An arginine on a surface loop, with a serine and a histidine following it, marks the site on ribonuclease VapC, from Actinomycetes, that this helical minibinder faces. Every structure and outcome here is a computed prediction, and none comes from an assay.

Target sequence: MIYMDTSALVTWMTRRSHWGALDAFLQERATEPLATSTLGFVETVRTLDLMGHFPKAMEDLDARITEILLTREVRDAAALLVGRLRTLDAIHVASALSLRDDLTAVVTYDRRMLETARAEGLSAHAPGMAD

Starting binder: SRKKEIIQRKIDEMDDYLDELADKYEGFNWLAYAAVDEAQEILKNDGRLTKEDKEFIYKLFKIGAPDASEEDKQKFRDLLDDLYNAQ

Folding the sequences together gives this model.
């Protein structure tokens, strides 16, 4: 499974910026399900609304993205990270880690999230973004 | 080319300015950098920014820097206009 945070989902849904490189990355992994957290779902809908893409955002996400629920296990794992990570970053990282061996990549265009995910040992990518 | 070097220097100036704002504002987020990335991606393959592109890029900046002062917003807009005119 590929975990996509809010920045990756917004890039993918709006077809903006690095969309071409993101699409190529996902096509190479076309058999892998896409996932986000409940946080990623809500934040993406809010961001798309602010950008003016609201009418179809929830329907498109529900159809294409697997939601990782904020379970007691995810919450407890995120709580252990809060001392080192910002709360929202901790929820994304904990949600991705909950996939265990099913997780093959994390995709983000948030520079802080990219650094954070890599420091936690995740295979994090920002296709087409210069480092 | 000379023009591509000028454009890249202006992009880098915009990124440097965003780094200043990131230290200044707690609400500063990834969308502000995405605004500059959008401009860079449009220009990358001999593309050109439209007036509509400028308005969209500025909108992304405002969402990414929601607490920015009117002075800081105007400075970003001035840098964006400078990039637009240099293309």
């Amino acid at each position: 499974m590929i975990y996509m945070d809010t920045s990756a989902l917004v890039t993918w849904m709006t077809r903006r910026s690095h969309w071409g490189a993101l699409d190529a990355f996902l096509q190479e992994r076309a058999t892998e399900p896409l996932a986000t957290s409940t946080l990623g779902f809500v934040e993406t809908v809010r961001t798309l609304d602010l950008m003016g893409h609201f009418p179809k955002a929830m329907e498109d996400l529900d159809a294409r993205i697997t939601e990782i629920l904020l379970t007691r296990e995810v919450r407890d794992a995120a709580a252990l990270l809060v001392g080192r990570l910002r709360t929202l970053d901790a929820i994304h990282v904990a949600s991705a880690l909950s996939l265990r061996d099913d997780l093959t990549a994390v995709v983000t265009y948030d520079r802080r999230m990219l650094e954070t995910a890599r420091a936690e040992g995740l295979s994090a990518h920002a296709p087409g973004m210069a480092d | 080319s000379r023009k591509k070097e000028i454009i890249q220097r202006k992009i880098d100036e915009m990124d440097d300015y965003l780094d200043e704002l990131a230290d200044k504002y707690e609400g500063f987020n990834w969308l502000a950098y995405a605004a500059v990335d959008e401009a860079q991606e449009i220009l990358k393959n001999d593309g050109r920014l439209t007036k509509e592109d400028k308005e969209f890029i500025y909108k992304l900046f405002k969402i990414g820097a929601p607490d920015a002062s009117e002075e800081d917003k105007q400075k970003f807009r001035d840098l964006l206009d400078d990039l637009y005119n240099a293309q």

All changes are to the binder, and the residues they contact belong to the target. Each trial is compared with the reference, the best design so far, which is initially the starting binder.

Trial 1. Are leucine in place of Tyr33, glutamate in place of Asp37 and threonine in place of Ile63 likely to make the binder stickier? Tyr33 rests against target Arg111, Asp37 grazes Ser17, His18, Arg111 and Met129, and Ile63 lies on Leu50 and Met51.

Result: No, likely far less sticky, with no reliable bound arrangement. Smaller side chains at 33 and 63 may give up useful packing.

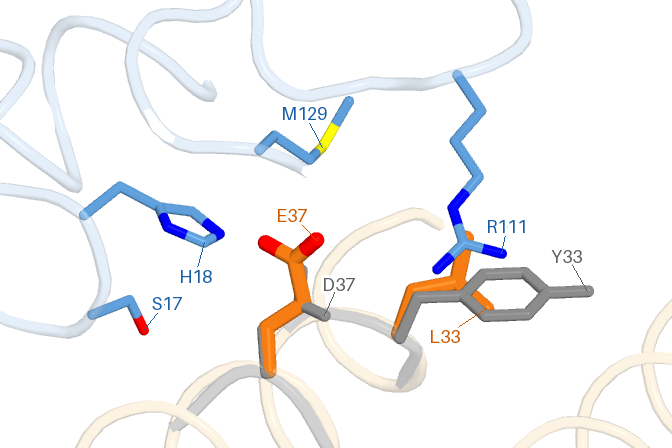
Glutamate at 37 and leucine at 33, overlaid on the reference pose near Ser17, His18 and Arg111, with old side chains gray, new ones orange and target residues blue. These views use one predicted model apiece and draw its polar contacts as dashes; a bond that most other predictions lack is treated as absent in the text.

Trial 2. Is the variant with aspartate in place of Glu41 and threonine in place of Lys59 predicted to bind more strongly? Glu41 contacts target Ser17 and His18, while Lys59 lies along Met51 and hydrogen-bonds to its backbone.

Result: No, it appears to bind more weakly. Asp41 hydrogen-bonds to Ser17 and binder Leu31 gains contact with Thr47, but Thr59 loses Met51. Both replacements may lack reach.

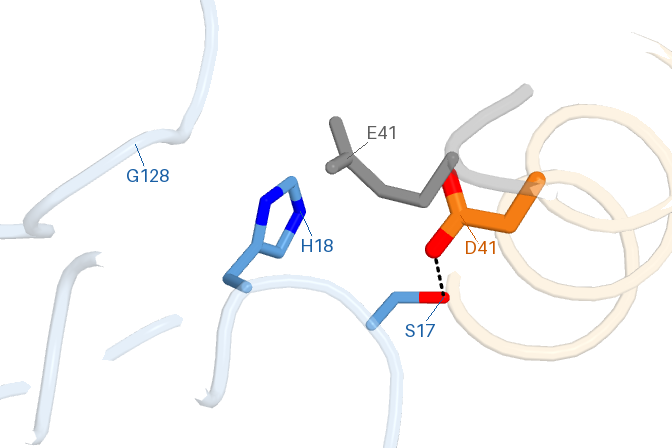
Aspartate at 41 near target Ser17, His18 and Gly128.

Trial 3. Do arginine in place of Ala34 and glutamate in place of Phe56 reduce predicted binding? Ala34 only brushes target Ser17, whereas Phe56 sits against Arg16 and Met51.

Result: Yes, they reduce it. Arg34 hydrogen-bonds to Thr11 and Glu56 forms a salt bridge with Arg16. These polar links, which must compete with water, probably cannot repay the lost aromatic packing.

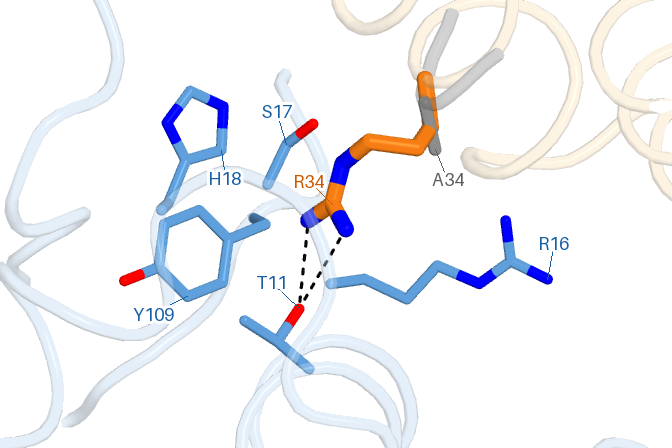
Arginine at 34 near target Thr11, Arg16 and Tyr109.

Trial 4. Are asparagine in place of Trp30, leucine in place of Asp37 and serine in place of Lys59 likely to make the binder stickier? Trp30 covers target Ser7, Val10 and Asp110, Asp37 skims Ser17 and His18, and Lys59 holds Met51.

Result: No, likely much less sticky, and the binder cannot be placed with confidence. Losing tryptophan's broad surface is one plausible cause.

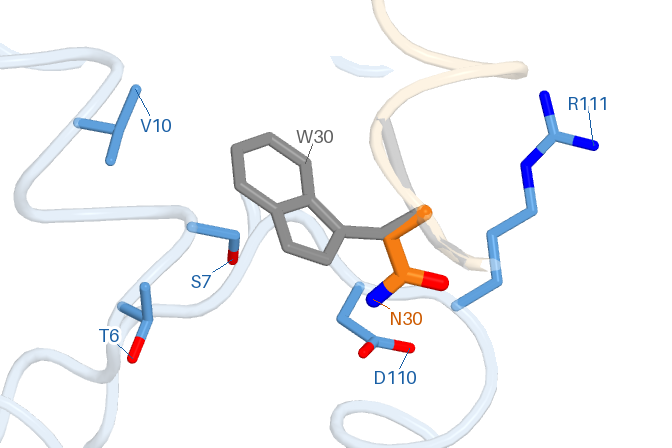
Asparagine at 30, overlaid on the reference pose near target Ser7, Val10 and Asp110.

Trial 5. Is the variant with lysine in place of Leu31, glycine in place of Glu38 and threonine in place of Ile63 predicted to bind more strongly? Leu31 grazes target Thr47, Glu38 pairs with Arg16 and hydrogen-bonds to Ser17, and Ile63 meets Leu50 and Met51.

Result: No, it appears to bind far more weakly, with no dependable pose. Glycine removes the acid facing Arg16 and may also loosen the helix.

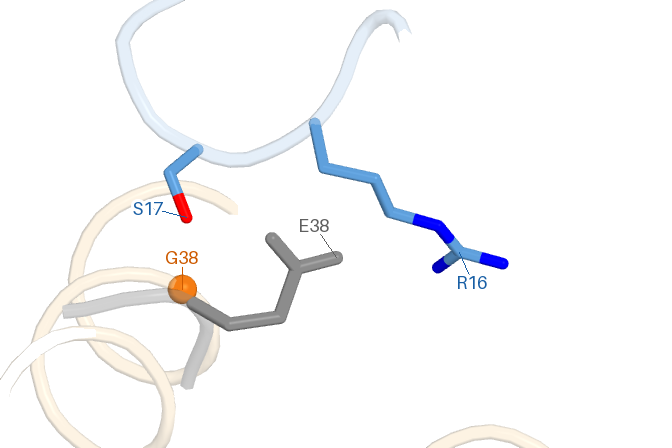
Glycine at 38, overlaid on the reference pose near target Arg16 and Ser17.

Trial 6. Do arginine in place of Phe56 and glutamate in place of Ile63 reduce predicted binding? Both old residues press on target Met51, with Phe56 also touching Arg16 and Ile63 touching Leu50.

Result: Yes, sharply, and no credible complex emerges. Charged groups probably suit this oily patch poorly, and Arg56 could repel Arg16.

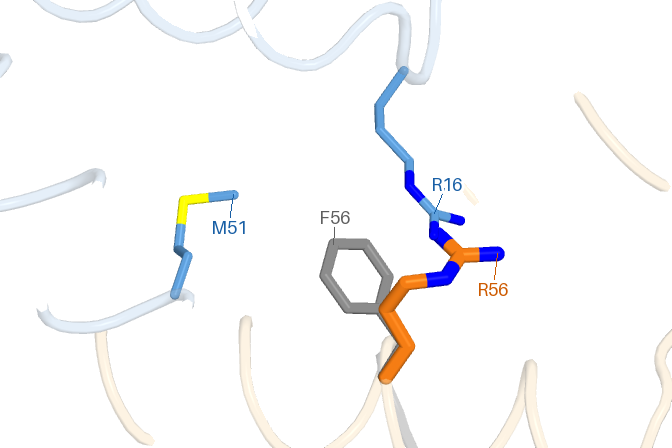
Arginine at 56, overlaid on the reference pose near target Arg16 and Met51.

Trial 7. Are glutamate in place of Ala22 and aspartate in place of Glu38 likely to make the binder stickier? Ala22 has no lasting contact, while Glu38 engages target Arg16 and Ser17.

Result: Yes, likely stickier, and this variant becomes the reference. Glu22 forms a salt bridge with Arg112, and Asp38 keeps the Arg16 bridge and a hydrogen bond to Ser17. Binder Asp37 now pairs with Arg16 and hydrogen-bonds to His18, though Phe56 slips off Arg16. Better charge pairing may explain the gain.

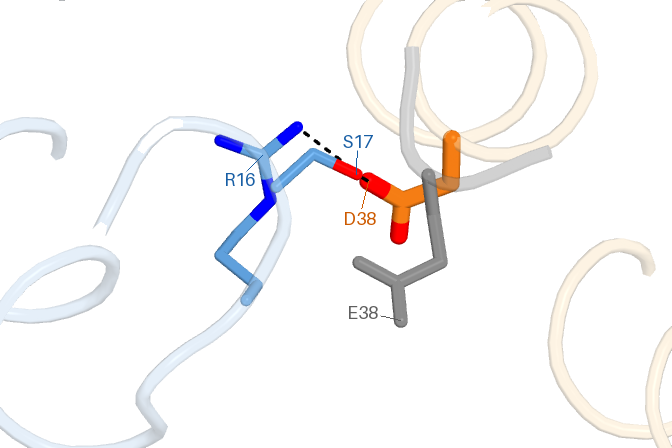
Aspartate at 38 near target Arg16 and Ser17.

Trial 8. Is the variant with methionine in place of Trp30 and glutamine in place of Asp37 predicted to bind more strongly? Trp30 lies over target Ser7, Val10 and Asp110, and Asp37 links to Arg16 and His18.

Result: No, it appears far weaker, and its placement is uncertain. Methionine is hydrophobic but lacks a flat ring, and glutamine cannot form a salt bridge, so either change could be responsible.

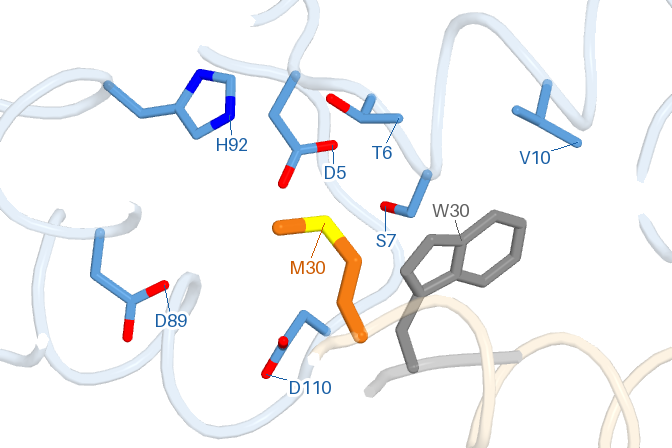
Methionine at 30 near target Thr6, Ser7, Val10 and Asp110.

Trial 9. Do tyrosine in place of Asp15, phenylalanine in place of Tyr17 and alanine in place of Leu31 reduce predicted binding? Asp15 forms a salt bridge with target Arg111, Tyr17 makes no regular contact, and Leu31 just reaches Thr47.

Result: No, they increase it, and all three enter the reference. None of the new residues touches the target consistently, but binder Trp30 gains packing on Thr6, Asp38 on Arg16 and Phe56 on Thr14. The benefit may be indirect, through how the helices settle.

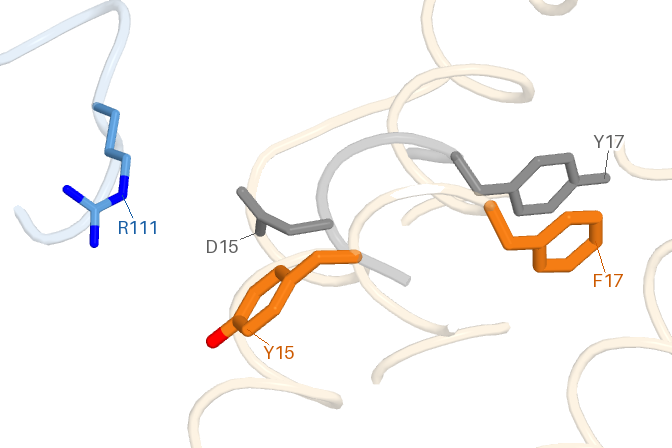
Tyrosine at 15 and phenylalanine at 17, shown with target Arg111.

Trial 10. Are histidine in place of Glu41, valine in place of Lys59 and glutamine in place of Ile63 likely to make the binder stickier? Glu41 touches target Ser17 and His18, Lys59 bonds to the Met51 backbone, and Ile63 spans Thr47, Leu50 and Met51.

Result: No, likely far less sticky. His41 hydrogen-bonds to the Ser17 backbone and binder Asp53 pairs with Arg16. However, Val59 only packs against Met51, Gln63 retains just Leu50, and binder Leu60 leaves Met51. Thinner coverage of that patch is a likely cost.

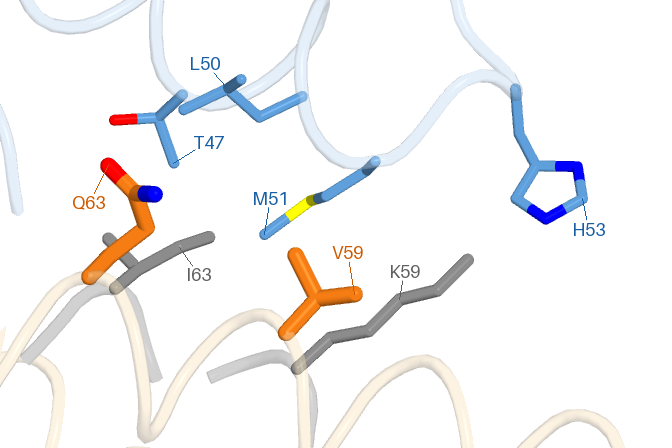
Glutamine at 63 and valine at 59 near target Thr47, Leu50 and Met51.

Trial 11. Is the variant with leucine in place of Ala34 and glutamate in place of Gln40 predicted to bind more strongly? The backbone of Ala34 hydrogen-bonds to target Arg16, and Gln40 has no stable contact.

Result: Yes, it appears to bind more strongly, and both changes are carried forward. Leu34 reaches Tyr109, while Glu40 stays clear of the target. Binder Asp53 gains a salt bridge with Arg16, Asp38 trades a hydrogen bond to Ser17 for packing, and Glu41 eases off His18. Leucine plausibly fills a space against the aromatic ring, though it is not tested alone.

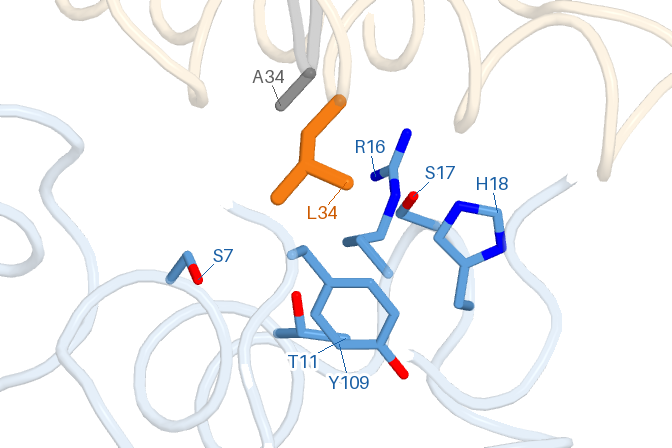
Leucine at 34 near target Thr11, Arg16 and Tyr109.

Trial 12. Do asparagine in place of Asp37 and leucine in place of Ile42 reduce predicted binding? Asp37 sits against target His18 and hydrogen-bonds to it, while Ile42 grazes Arg16.

Result: Yes, they reduce it. Asn37 keeps the His18 contacts and adds a hydrogen bond to Ser17, and Leu42 still grazes Arg16. The contacts do not explain the decline, but losing negative charge near Arg16 might.

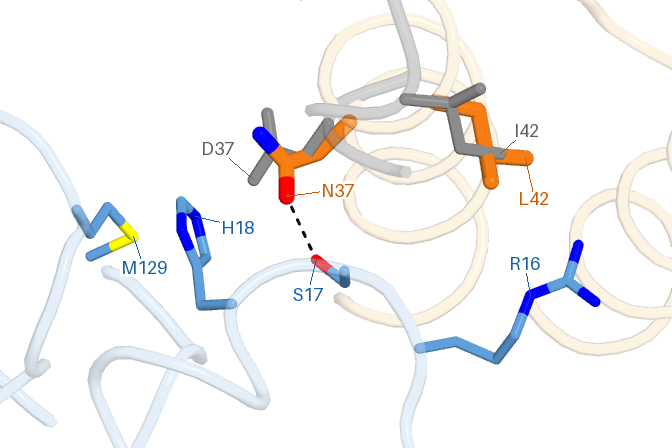
Asparagine at 37 and leucine at 42 near target Arg16, Ser17 and His18.

Trial 13. Are glutamate in place of Leu34 and arginine in place of Phe56 likely to make the binder stickier? Leu34 leans on target Tyr109, and Phe56 on Thr14, Arg16 and Met51.

Result: No, likely much less sticky, with no trustworthy binding position. Both changes put charge where nonpolar side chains sit, which probably makes burial costly.

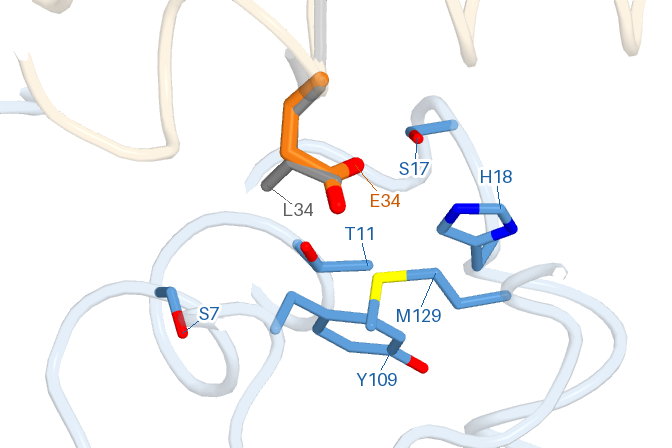
Glutamate at 34, overlaid on the reference pose near target Thr11, Ser17 and Tyr109.

Trial 14. Is the variant with aspartate in place of Glu26 and tyrosine in place of Asp38 predicted to bind more strongly? Glu26 brushes target Arg86, while Asp38 pairs with Arg16 and hydrogen-bonds to the Ser17 backbone.

Result: No, it appears far weaker, and the complex is poorly defined. Tyrosine removes the charge and may crowd the target's loop.

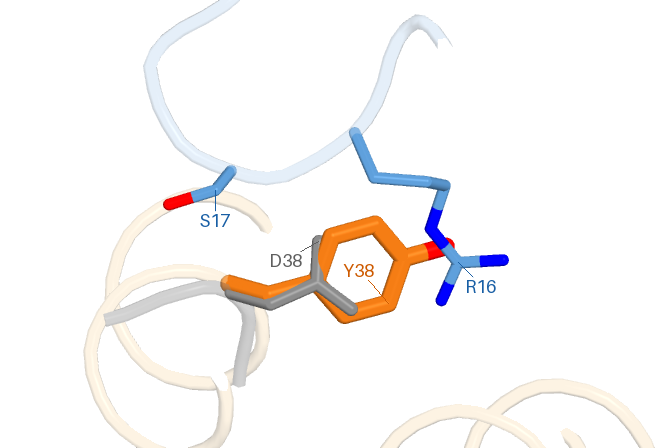
Tyrosine at 38, overlaid on the reference pose near target Arg16 and Ser17.

Trial 15. Do tryptophan in place of Ile42 and tryptophan in place of Ile63 reduce predicted binding? Ile42 lies at the edge of target Arg16, and Ile63 fits against Thr47, Leu50 and Met51.

Result: Yes, severely, leaving no convincing pose. The rings may be too bulky, suggesting that shape matters as well as hydrophobicity.

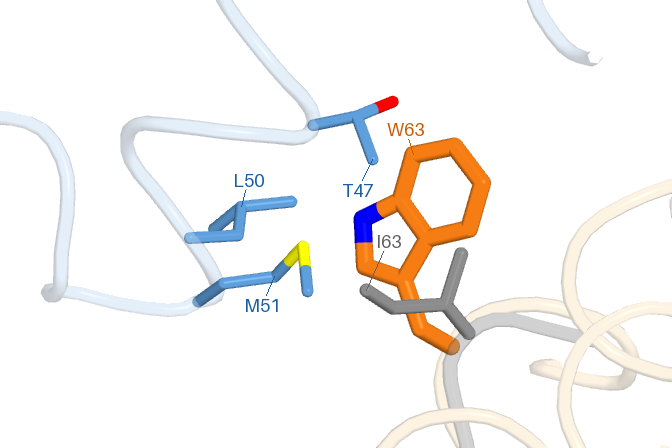
Tryptophan at 63 near target Thr47, Leu50 and Met51.

Trial 16. Are phenylalanine in place of Tyr33, glycine in place of Leu34 and phenylalanine in place of Leu60 likely to make the binder stickier? Tyr33 now has no persistent contact, Leu34 touches target Tyr109, and Leu60 touches Met51.

Result: No, likely far less sticky. Phe33 stays out of contact, Phe60 spreads over Val10, Arg16 and Met51, and Gly34 trades Tyr109 for a backbone hydrogen bond to Arg16. Binder Asp37 replaces Asp53 in pairing with Arg16, and Trp30 loses Thr6. Glycine's missing side chain and flexibility may outweigh the gains.

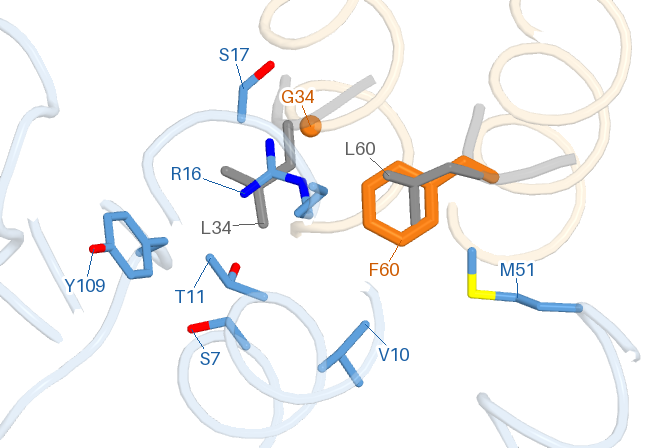
Glycine at 34 and phenylalanine at 60 near target Val10, Arg16, Met51 and Tyr109.

Trial 17. Is the variant with valine in place of Asp37 and isoleucine in place of Phe56 predicted to bind more strongly? Asp37 hydrogen-bonds to target His18, and Phe56 contacts Thr14, Arg16 and Met51.

Result: No, it appears weaker. Val37 rests on Ser17 and His18 without hydrogen bonding. Ile56 touches Arg16 and target His53, which binder Glu52 also engages. Meanwhile binder Lys59 loses its backbone bond to Met51 and Ile63 its packing there, so a looser hold on that methionine probably contributes.

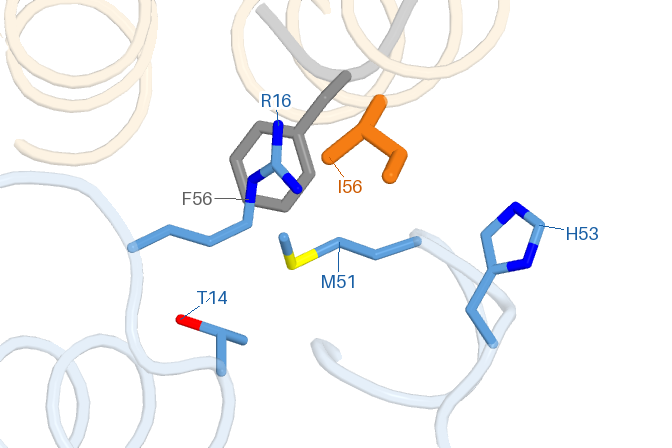
Isoleucine at 56 near target Thr14, Arg16, Met51 and His53.

Trial 18. Do glutamine in place of Asn29 and alanine in place of Glu41 reduce predicted binding? Asn29, in a binder loop, has no steady partner, and Glu41 only skims target Ser17, His18 and Gly128.

Result: Yes, greatly. Gln29 remains unengaged, Ala41 sits against Ser17, and binder Tyr33 regains Arg111. These contacts do not account for so large a drop.

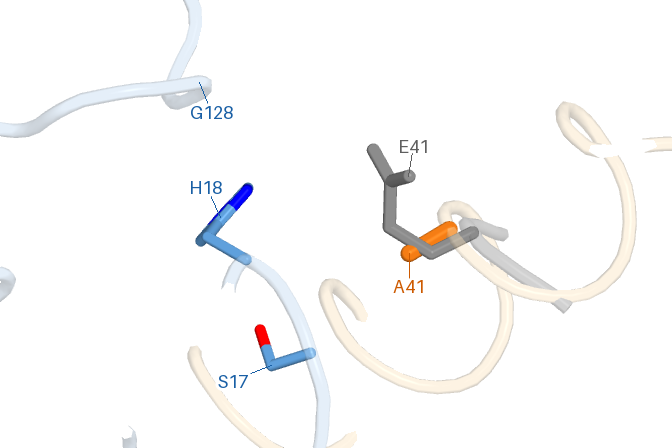
Alanine at 41 near target Ser17, His18 and Gly128.

The best design overall comes from trial 11 and carries the changes of trials 7, 9 and 11. It is predicted to bind far better than the starting binder, with a confidently modelled interface.

Final binder: SRKKEIIQRKIDEMYDFLDELEDKYEGFNWAAYLAVDDAEEILKNDGRLTKEDKEFIYKLFKIGAPDASEEDKQKFRDLLDDLYNAQ

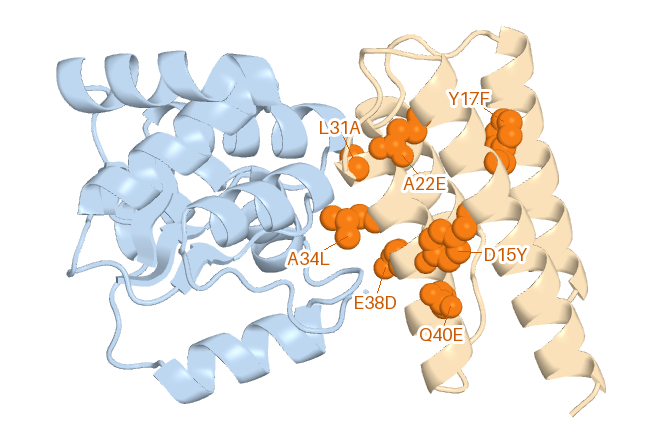
The final complex, with the target pale blue, the binder pale orange and side chains that differ from the start as orange spheres.

Because every trial combines changes, what this target wants from any one position remains an inference. On the binder's second helix, the predictions favor a broad aromatic tryptophan at 30, over target Thr6, Ser7, Val10 and Asp110, and a nonpolar leucine at 34, against Tyr109. They favor short acids facing the target's loop: Asp37 at His18 and Asp38 at Arg16 and Ser17, with Asp53 reaching Arg16 from the third helix. Around target Met51, they favor aromatic Phe56, aliphatic Leu60 and Ile63, and a lysine at 59 long enough to bond to the backbone.

The predictions argue against shrinking Trp30, removing the acids at 37 and 38, placing charge at 34, 56 or 63, putting glycine in the second helix, or crowding 42 and 63 with tryptophan. Glu41 also seems worth keeping despite its slight contacts, since every variant that replaces it is predicted to bind more weakly.